# Side-chain swaps in a minibinder against a Bacteroidota 2OG-Fe(II) oxygenase

Target, a 2OG-Fe(II) oxygenase or one domain of it: MKCSEFINITPGQRFKIHRDGSYIRNEHEKKFYTFMVYLNDDFEGGETEFENLFTVAPKKGSAMVFYHPLRHEGKILISGKKYVLRTDVIYYNK

Starting binder, 84 residues: QLLKYFIIIFDLDFFDKDYVYKNAKITSKKIKGNKAKVTISSGKNEVELEREVKNGKIKIKDLKIKVDGKGPEVSFDDLEIDLN

The site is a largely hydrophobic stretch of target strands and adjoining loops. The binder's first strand pairs with the backbone of target Ala63, Val65 and Tyr67, while its fifth and sixth strands cover target Tyr33, Phe35, Val37 and Val89. Residues belong to the binder unless labelled as the target's. All structures and effects on binding come from computation, not experiment. Each design is compared with its parent, the best design so far.

## p.Ile7Met + p.Asp82Ile

Ile7, in the first strand, sits against target Phe50, Phe54 and Phe66; Asp82, in the sixth, grazes target Leu39. The design comes out behind in the prediction. It has no reliable pose, so contacts cannot explain the result, though flexible methionine may fit the aromatic cluster less well than branched isoleucine.

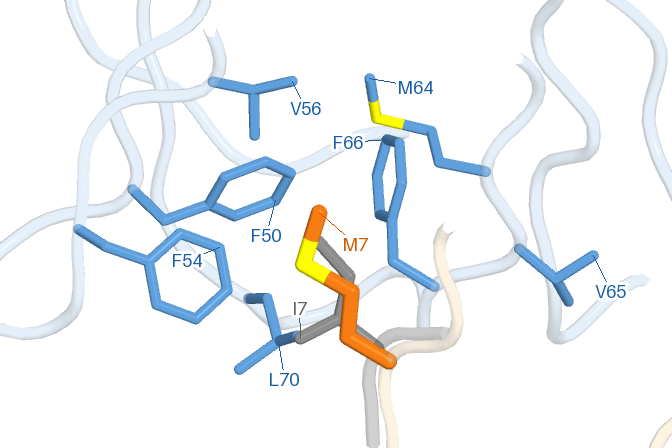
The p.Ile7Met swap, old side chain gray and new orange, with target residues including Phe50, Phe54 and Phe66 in blue. The close-ups each come from a single predicted structure, whose polar contacts are dashed; a bond that most other predictions lack is treated as absent in the text.

## p.Tyr19Glu + p.Ile60Phe + p.Ile81Trp

Loop residue Tyr19 rests on target Lys59, fifth-strand Ile60 has no steady contact, and sixth-strand Ile81 meets target Val37 and Leu85. The prediction puts this design behind, with no dependable pose. Tryptophan may be too bulky at position 81, but any of the swaps could be responsible.

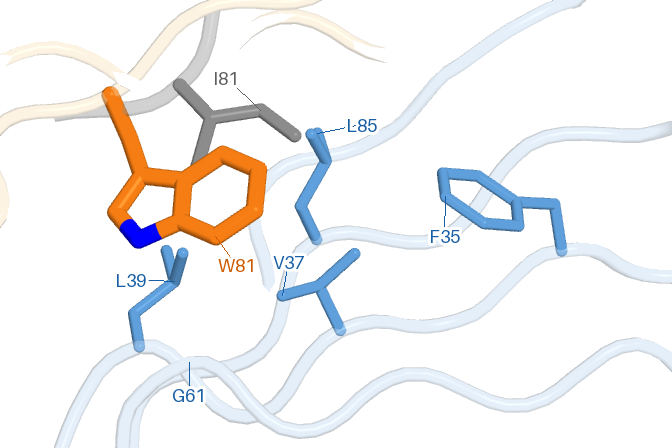
The p.Ile81Trp swap with target Phe35, Val37, Leu39 and Leu85.

## p.Phe10Tyr + p.Tyr19Lys

First-strand Phe10 lies against target Ala63 and pairs with its backbone, while Tyr19 touches target Lys59. This pair comes out behind in the prediction. The binder cannot be placed with confidence, so a cost for burying the new hydroxyl at position 10 is only a conjecture.

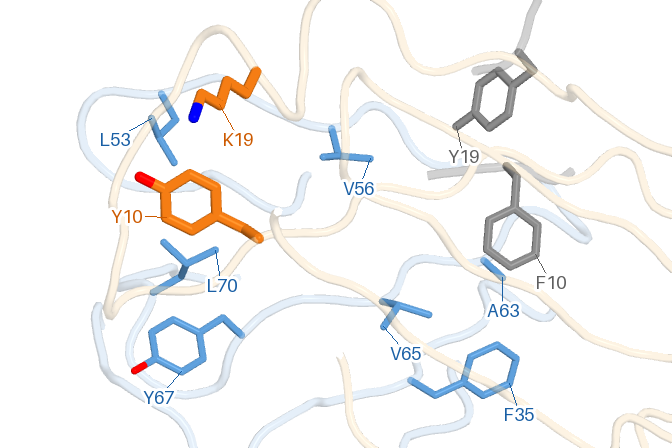
The p.Phe10Tyr + p.Tyr19Lys design laid onto the parent's pose, with target Phe35, Val56, Ala63 and Val65.

## p.Tyr19Lys + p.Val74Ala

Tyr19 leans on target Lys59, and sixth-strand Val74 contacts target Val89, Ile90 and Tyr91. The design comes out ahead in the prediction and becomes the parent.

Ala74 keeps only target Tyr91, and Lys19 brings a like charge near target Lys59. Tyr21 also loses its hydrogen bond to target Thr55. These contacts do not explain the gain.

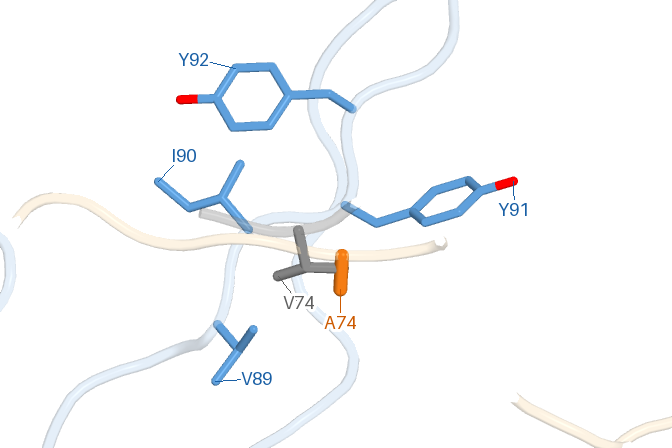
The p.Val74Ala swap with target Val89, Ile90, Tyr91 and Tyr92.

## p.Glu73Phe

Glu73, in the sixth strand, lies against target Tyr91. In the prediction this single swap comes out ahead, and it is carried forward.

Phe73 packs against target Tyr92 and forms a backbone hydrogen bond with it, although Ile65 loses target Val65. Phenylalanine favors strand geometry and offers a ring to a tyrosine-rich patch, which probably helps the backbones pair.

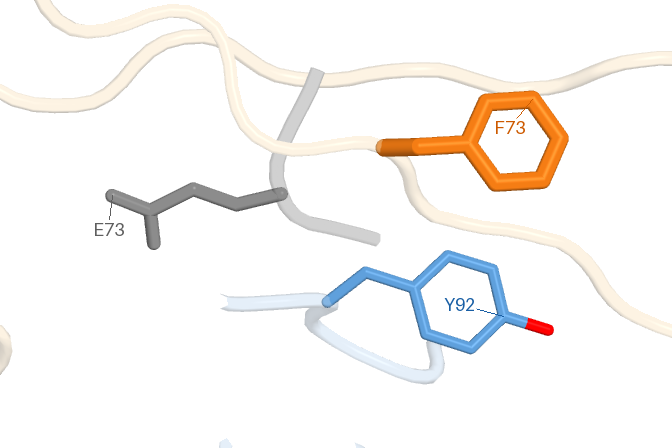
The p.Glu73Phe swap with target Tyr92, the old binder laid onto the new pose.

## p.Phe6Val + p.Lys22Arg

First-strand Phe6 contacts target Tyr33 and Val65 and pairs with the backbone of target Tyr67. Loop residue Lys22 rests on target Phe54. The design falls behind in the prediction.

Val6 keeps the backbone bond and target Tyr33 but no longer reaches target Val65. Arg22 has no steady partner, and Ile7 loses target Phe66. Reduced hydrophobic coverage, from either swap, is the likely cost.

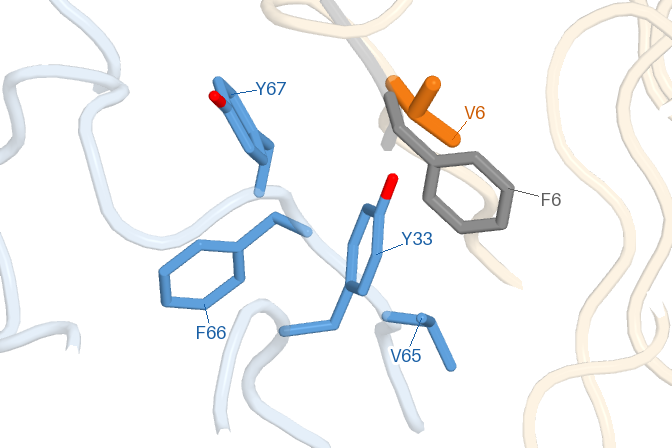
The p.Phe6Val swap with target Tyr33, Val65, Phe66 and Tyr67.

## p.Leu3Pro + p.Val67Pro

Loop residues Leu3 and Val67 touch target Tyr67 and Tyr33, respectively. The design comes out about level in the prediction, and the parent stays.

Both prolines only brush the target, while Ile65 gains target Val65 and Val89. Gains and losses may roughly cancel.

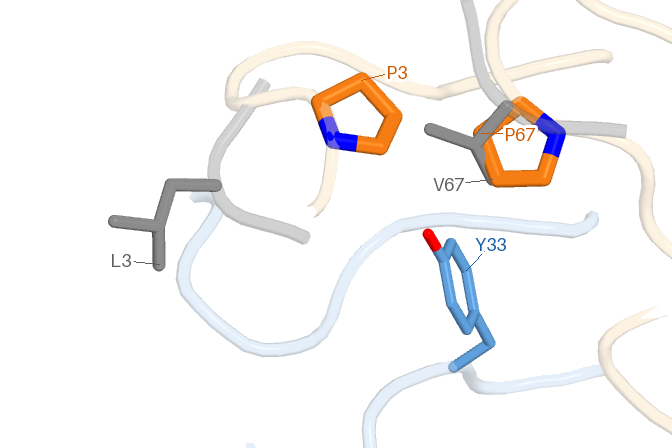
The p.Leu3Pro + p.Val67Pro swaps with target Tyr33, the old binder laid onto the new pose.

## p.Asp13Leu + p.Val20Ala + p.Phe76Leu

Asp13 and Val20 sit in loops without steady target contact; sixth-strand Phe76 covers target Phe35, Thr87 and Val89. The prediction places the design ahead, and all three swaps are kept.

Leu13 reaches target Gly61, Ala20 stays unengaged, and Leu76 retains only target Phe35. Ser75 gains target Tyr92. The new loop contact may help, or a smaller residue 76 may let its strand settle, but neither effect is isolated.

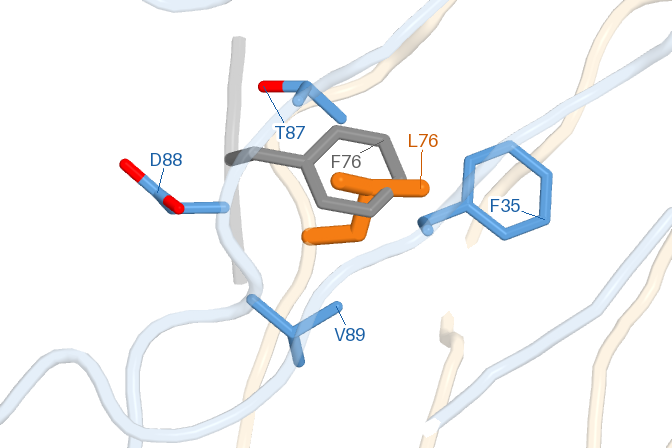
The p.Phe76Leu swap with target Phe35, Thr87, Asp88 and Val89.

## p.Ile60Tyr + p.Ile81Phe

Ile60 makes no lasting contact, and Ile81 touches target Leu85 in this parent. The design comes out far behind in the prediction.

Tyr60 now meets target Leu85, Phe81 has no stable partner, and the binder shifts. Binder Phe6 loses target Tyr33 and Val65, suggesting that the added bulk disturbs packing as far away as the first strand.

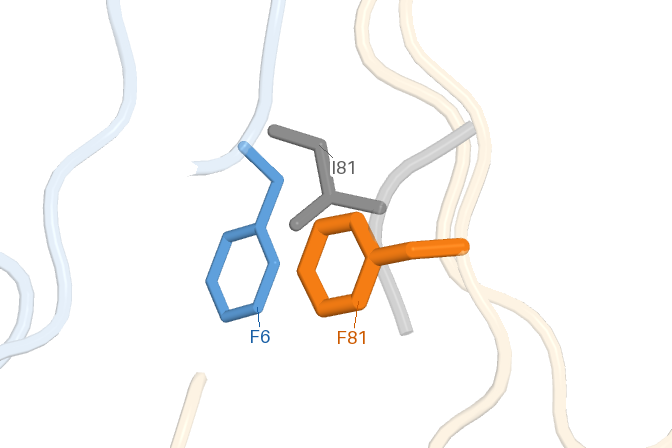
The p.Ile81Phe swap with target Phe6, the old binder laid onto the new pose.

## p.Lys4Ala + p.Leu12Ala + p.Asp77Ile

Loop residue Lys4 grazes target Tyr67, and sixth-strand Asp77 grazes target Met1. Leu12, just past the first strand, contacts target Val37 and Ala63 and bonds to the backbone of target Gly61. In the prediction, the design ends up behind.

Ala4 and Ile77 make only glancing contacts. Ala12 keeps the backbone bond but loses its packing, and Ser75 loses its backbone bond to target Ile90. Either loss could matter, even though Leu13 picks up target Val37.

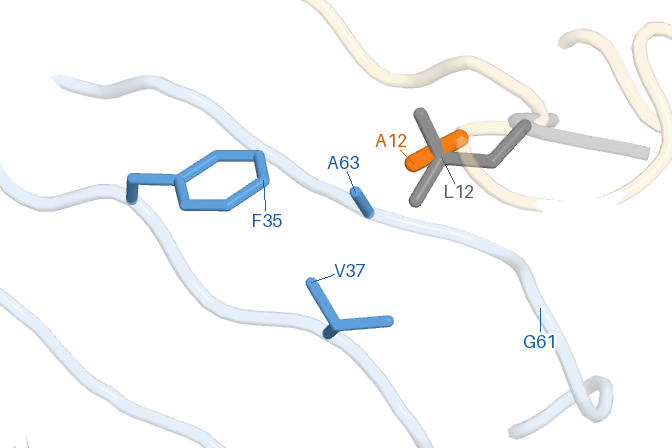
The p.Leu12Ala swap with target Phe35, Val37, Gly61 and Ala63.

## p.Leu3Pro + p.Asp77Lys

In this parent Leu3 contacts target Phe32, Tyr33 and Tyr91, while Asp77 skims target Met1. The pair comes out ahead in the prediction and is carried forward.

Pro3 sits on target Tyr33 and makes a backbone hydrogen bond to target Tyr67; Lys77 has no steady contact. Leu2, Phe10 and Leu12 gain target Phe32, Met64 and Phe35, respectively, while Leu13 loses target Gly61. Proline may organize the N-terminal loop, but it brings no gain alongside p.Val67Pro, so the accompanying swap or the parent probably matters too.

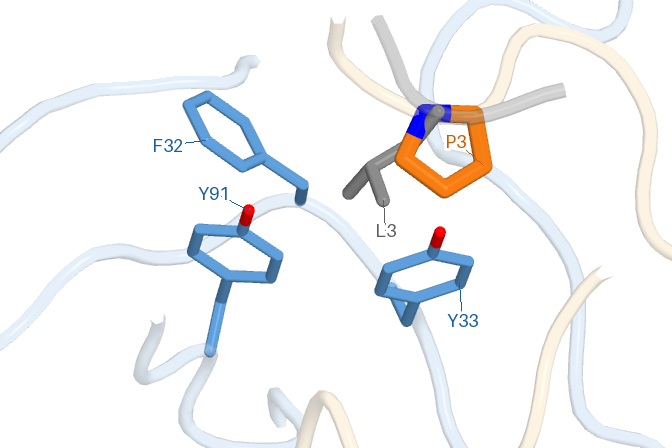
The p.Leu3Pro swap with target Phe32, Tyr33 and Tyr91.

## p.Lys19Ile + p.Lys22Ile

Lys19 now has no steady partner, while Lys22 lies on target Phe54 and hydrogen-bonds to the backbone of target Thr55. The prediction is essentially unchanged, and neither swap is kept.

Ile19 remains unengaged, and Ile22 contacts target Phe54 and Val56. Extra nonpolar packing plausibly offsets the lost hydrogen bond.

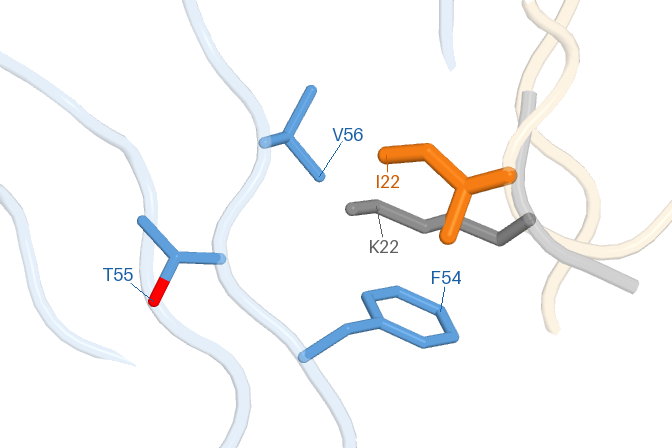
The p.Lys22Ile swap with target Phe54, Thr55 and Val56.

## p.Leu2Phe + p.Phe10Tyr

Leu2, in the N-terminal loop, touches target Phe32 and Tyr91. Phe10 covers target Ala63, Met64 and Val65. This design lands far behind in the prediction.

Phe2 keeps only target Phe32. Tyr10 holds its backbone bond but loses target Met64, and the salt bridge from Asp11 to target Lys59 disappears. Both designs containing Tyr10 trail their parents, suggesting that a hydroxyl suits this nonpolar patch poorly, though neither tests it alone.

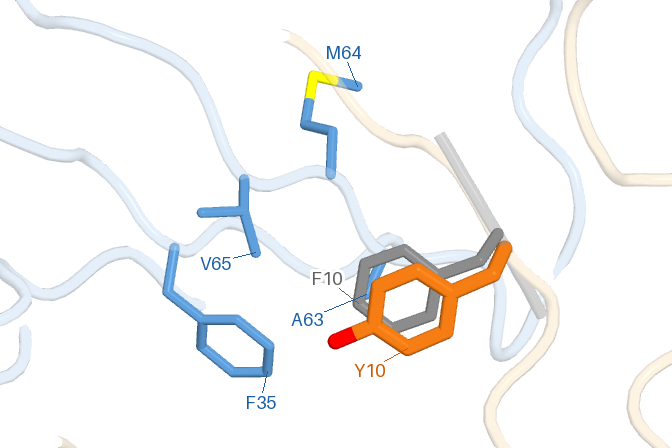
The p.Phe10Tyr swap with target Phe35, Ala63, Met64 and Val65.

## p.Lys4His + p.Ile81His

Lys4 brushes target Tyr67, and Ile81 now rests on target Phe35 and Val37. The design comes out behind in the prediction.

His4 stays marginal, while His81 turns to target Phe6 and Leu85. Phe10 loses target Met64 and Val65, and Asp11 loses its salt bridge. Tryptophan, phenylalanine and histidine at position 81 all accompany setbacks, so the site probably prefers an aliphatic shape, although each comes with other swaps.

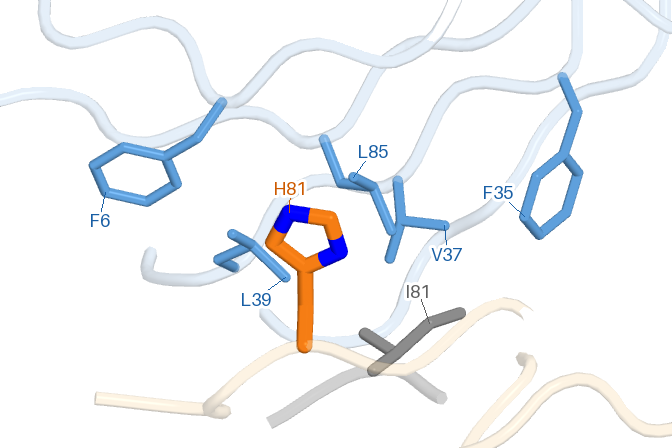
The p.Ile81His swap with target Phe6, Phe35, Val37 and Leu85.

## p.Tyr5Asn

Tyr5, just before the first strand, lies against target Leu53 and Leu70. Design and parent come out about even in the prediction, so tyrosine stays.

Asn5 only skims target Tyr67 and Leu70, while Lys4 and Leu76 gain packing on target Tyr67 and Val89, respectively. The ring's contacts appear dispensable or readily compensated.

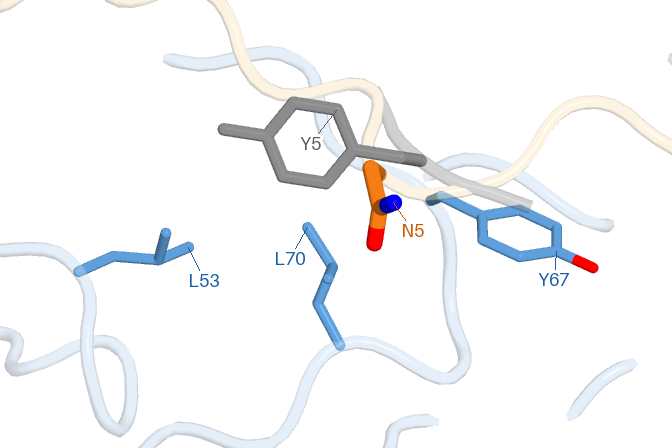
The p.Tyr5Asn swap with target Leu53, Tyr67 and Leu70.

## p.Ile9Phe + p.Tyr21Asp + p.Leu76Tyr

First-strand Ile9 contacts target Phe54 and Val56, loop residue Tyr21 grazes target Lys59, and Leu76 meets target Phe35 and Thr87. The prediction leaves the design far behind.

Phe9 gives up target Phe54 and spreads over target Val56, Ser62, Ala63 and Met64. Asp21 has no steady contact, and Tyr76 merely brushes target Lys2. Leu12 and Lys22 also lose target Phe35 and Phe54, respectively. Poorer coverage of these target rings is a likely cause, but no single swap can be blamed.

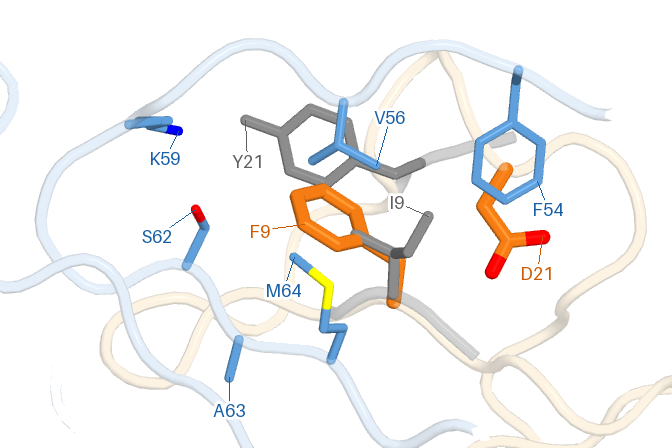
The p.Ile9Phe + p.Tyr21Asp swaps with target Phe54, Val56, Lys59 and Met64.

## The resulting binder

The best design carries p.Leu3Pro + p.Asp13Leu + p.Tyr19Lys + p.Val20Ala + p.Glu73Phe + p.Val74Ala + p.Phe76Leu + p.Asp77Lys. It comes out far ahead of the start in the prediction, with a confidently modelled interface.

Final sequence: QLPKYFIIIFDLLFFDKDKAYKNAKITSKKIKGNKAKVTISSGKNEVELEREVKNGKIKIKDLKIKVDGKGPFASLKDLEIDLN

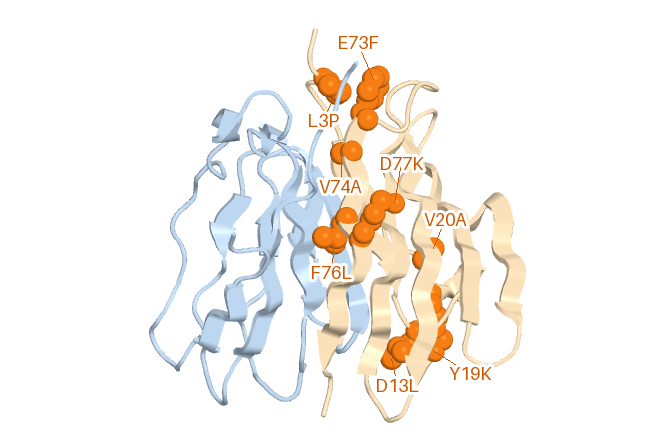
The whole final complex, target pale blue and binder pale orange, with side chains that differ from the start as orange spheres.

## What this target wants from a binder

The predictions favor backbone pairing supported by hydrophobic side chains. Binder positions 6, 8, 10 and 12 pair with target Tyr67, Val65, Ala63 and Gly61, and positions 73 and 75 pair with target Tyr92 and Ile90. Phenylalanine at 73 is the only gain traced to a single swap.

The other preferences are inferred from combined swaps. The favored design has phenylalanine at 6 and 10 over target Val65, isoleucine at 7 and 9 against target Phe54, and aliphatic Leu12, Leu76 and Ile81 around target Phe35. It also has Pro3 on target Tyr33, a small residue at 74, and Asp11 opposite target Lys59. Positions 5 and 19 appear more tolerant.

The predictions argue against rings at 81, a hydroxyl at 10, shorter side chains at 6 or 12, and added bulk that draws packing away from target Phe35 and Phe54.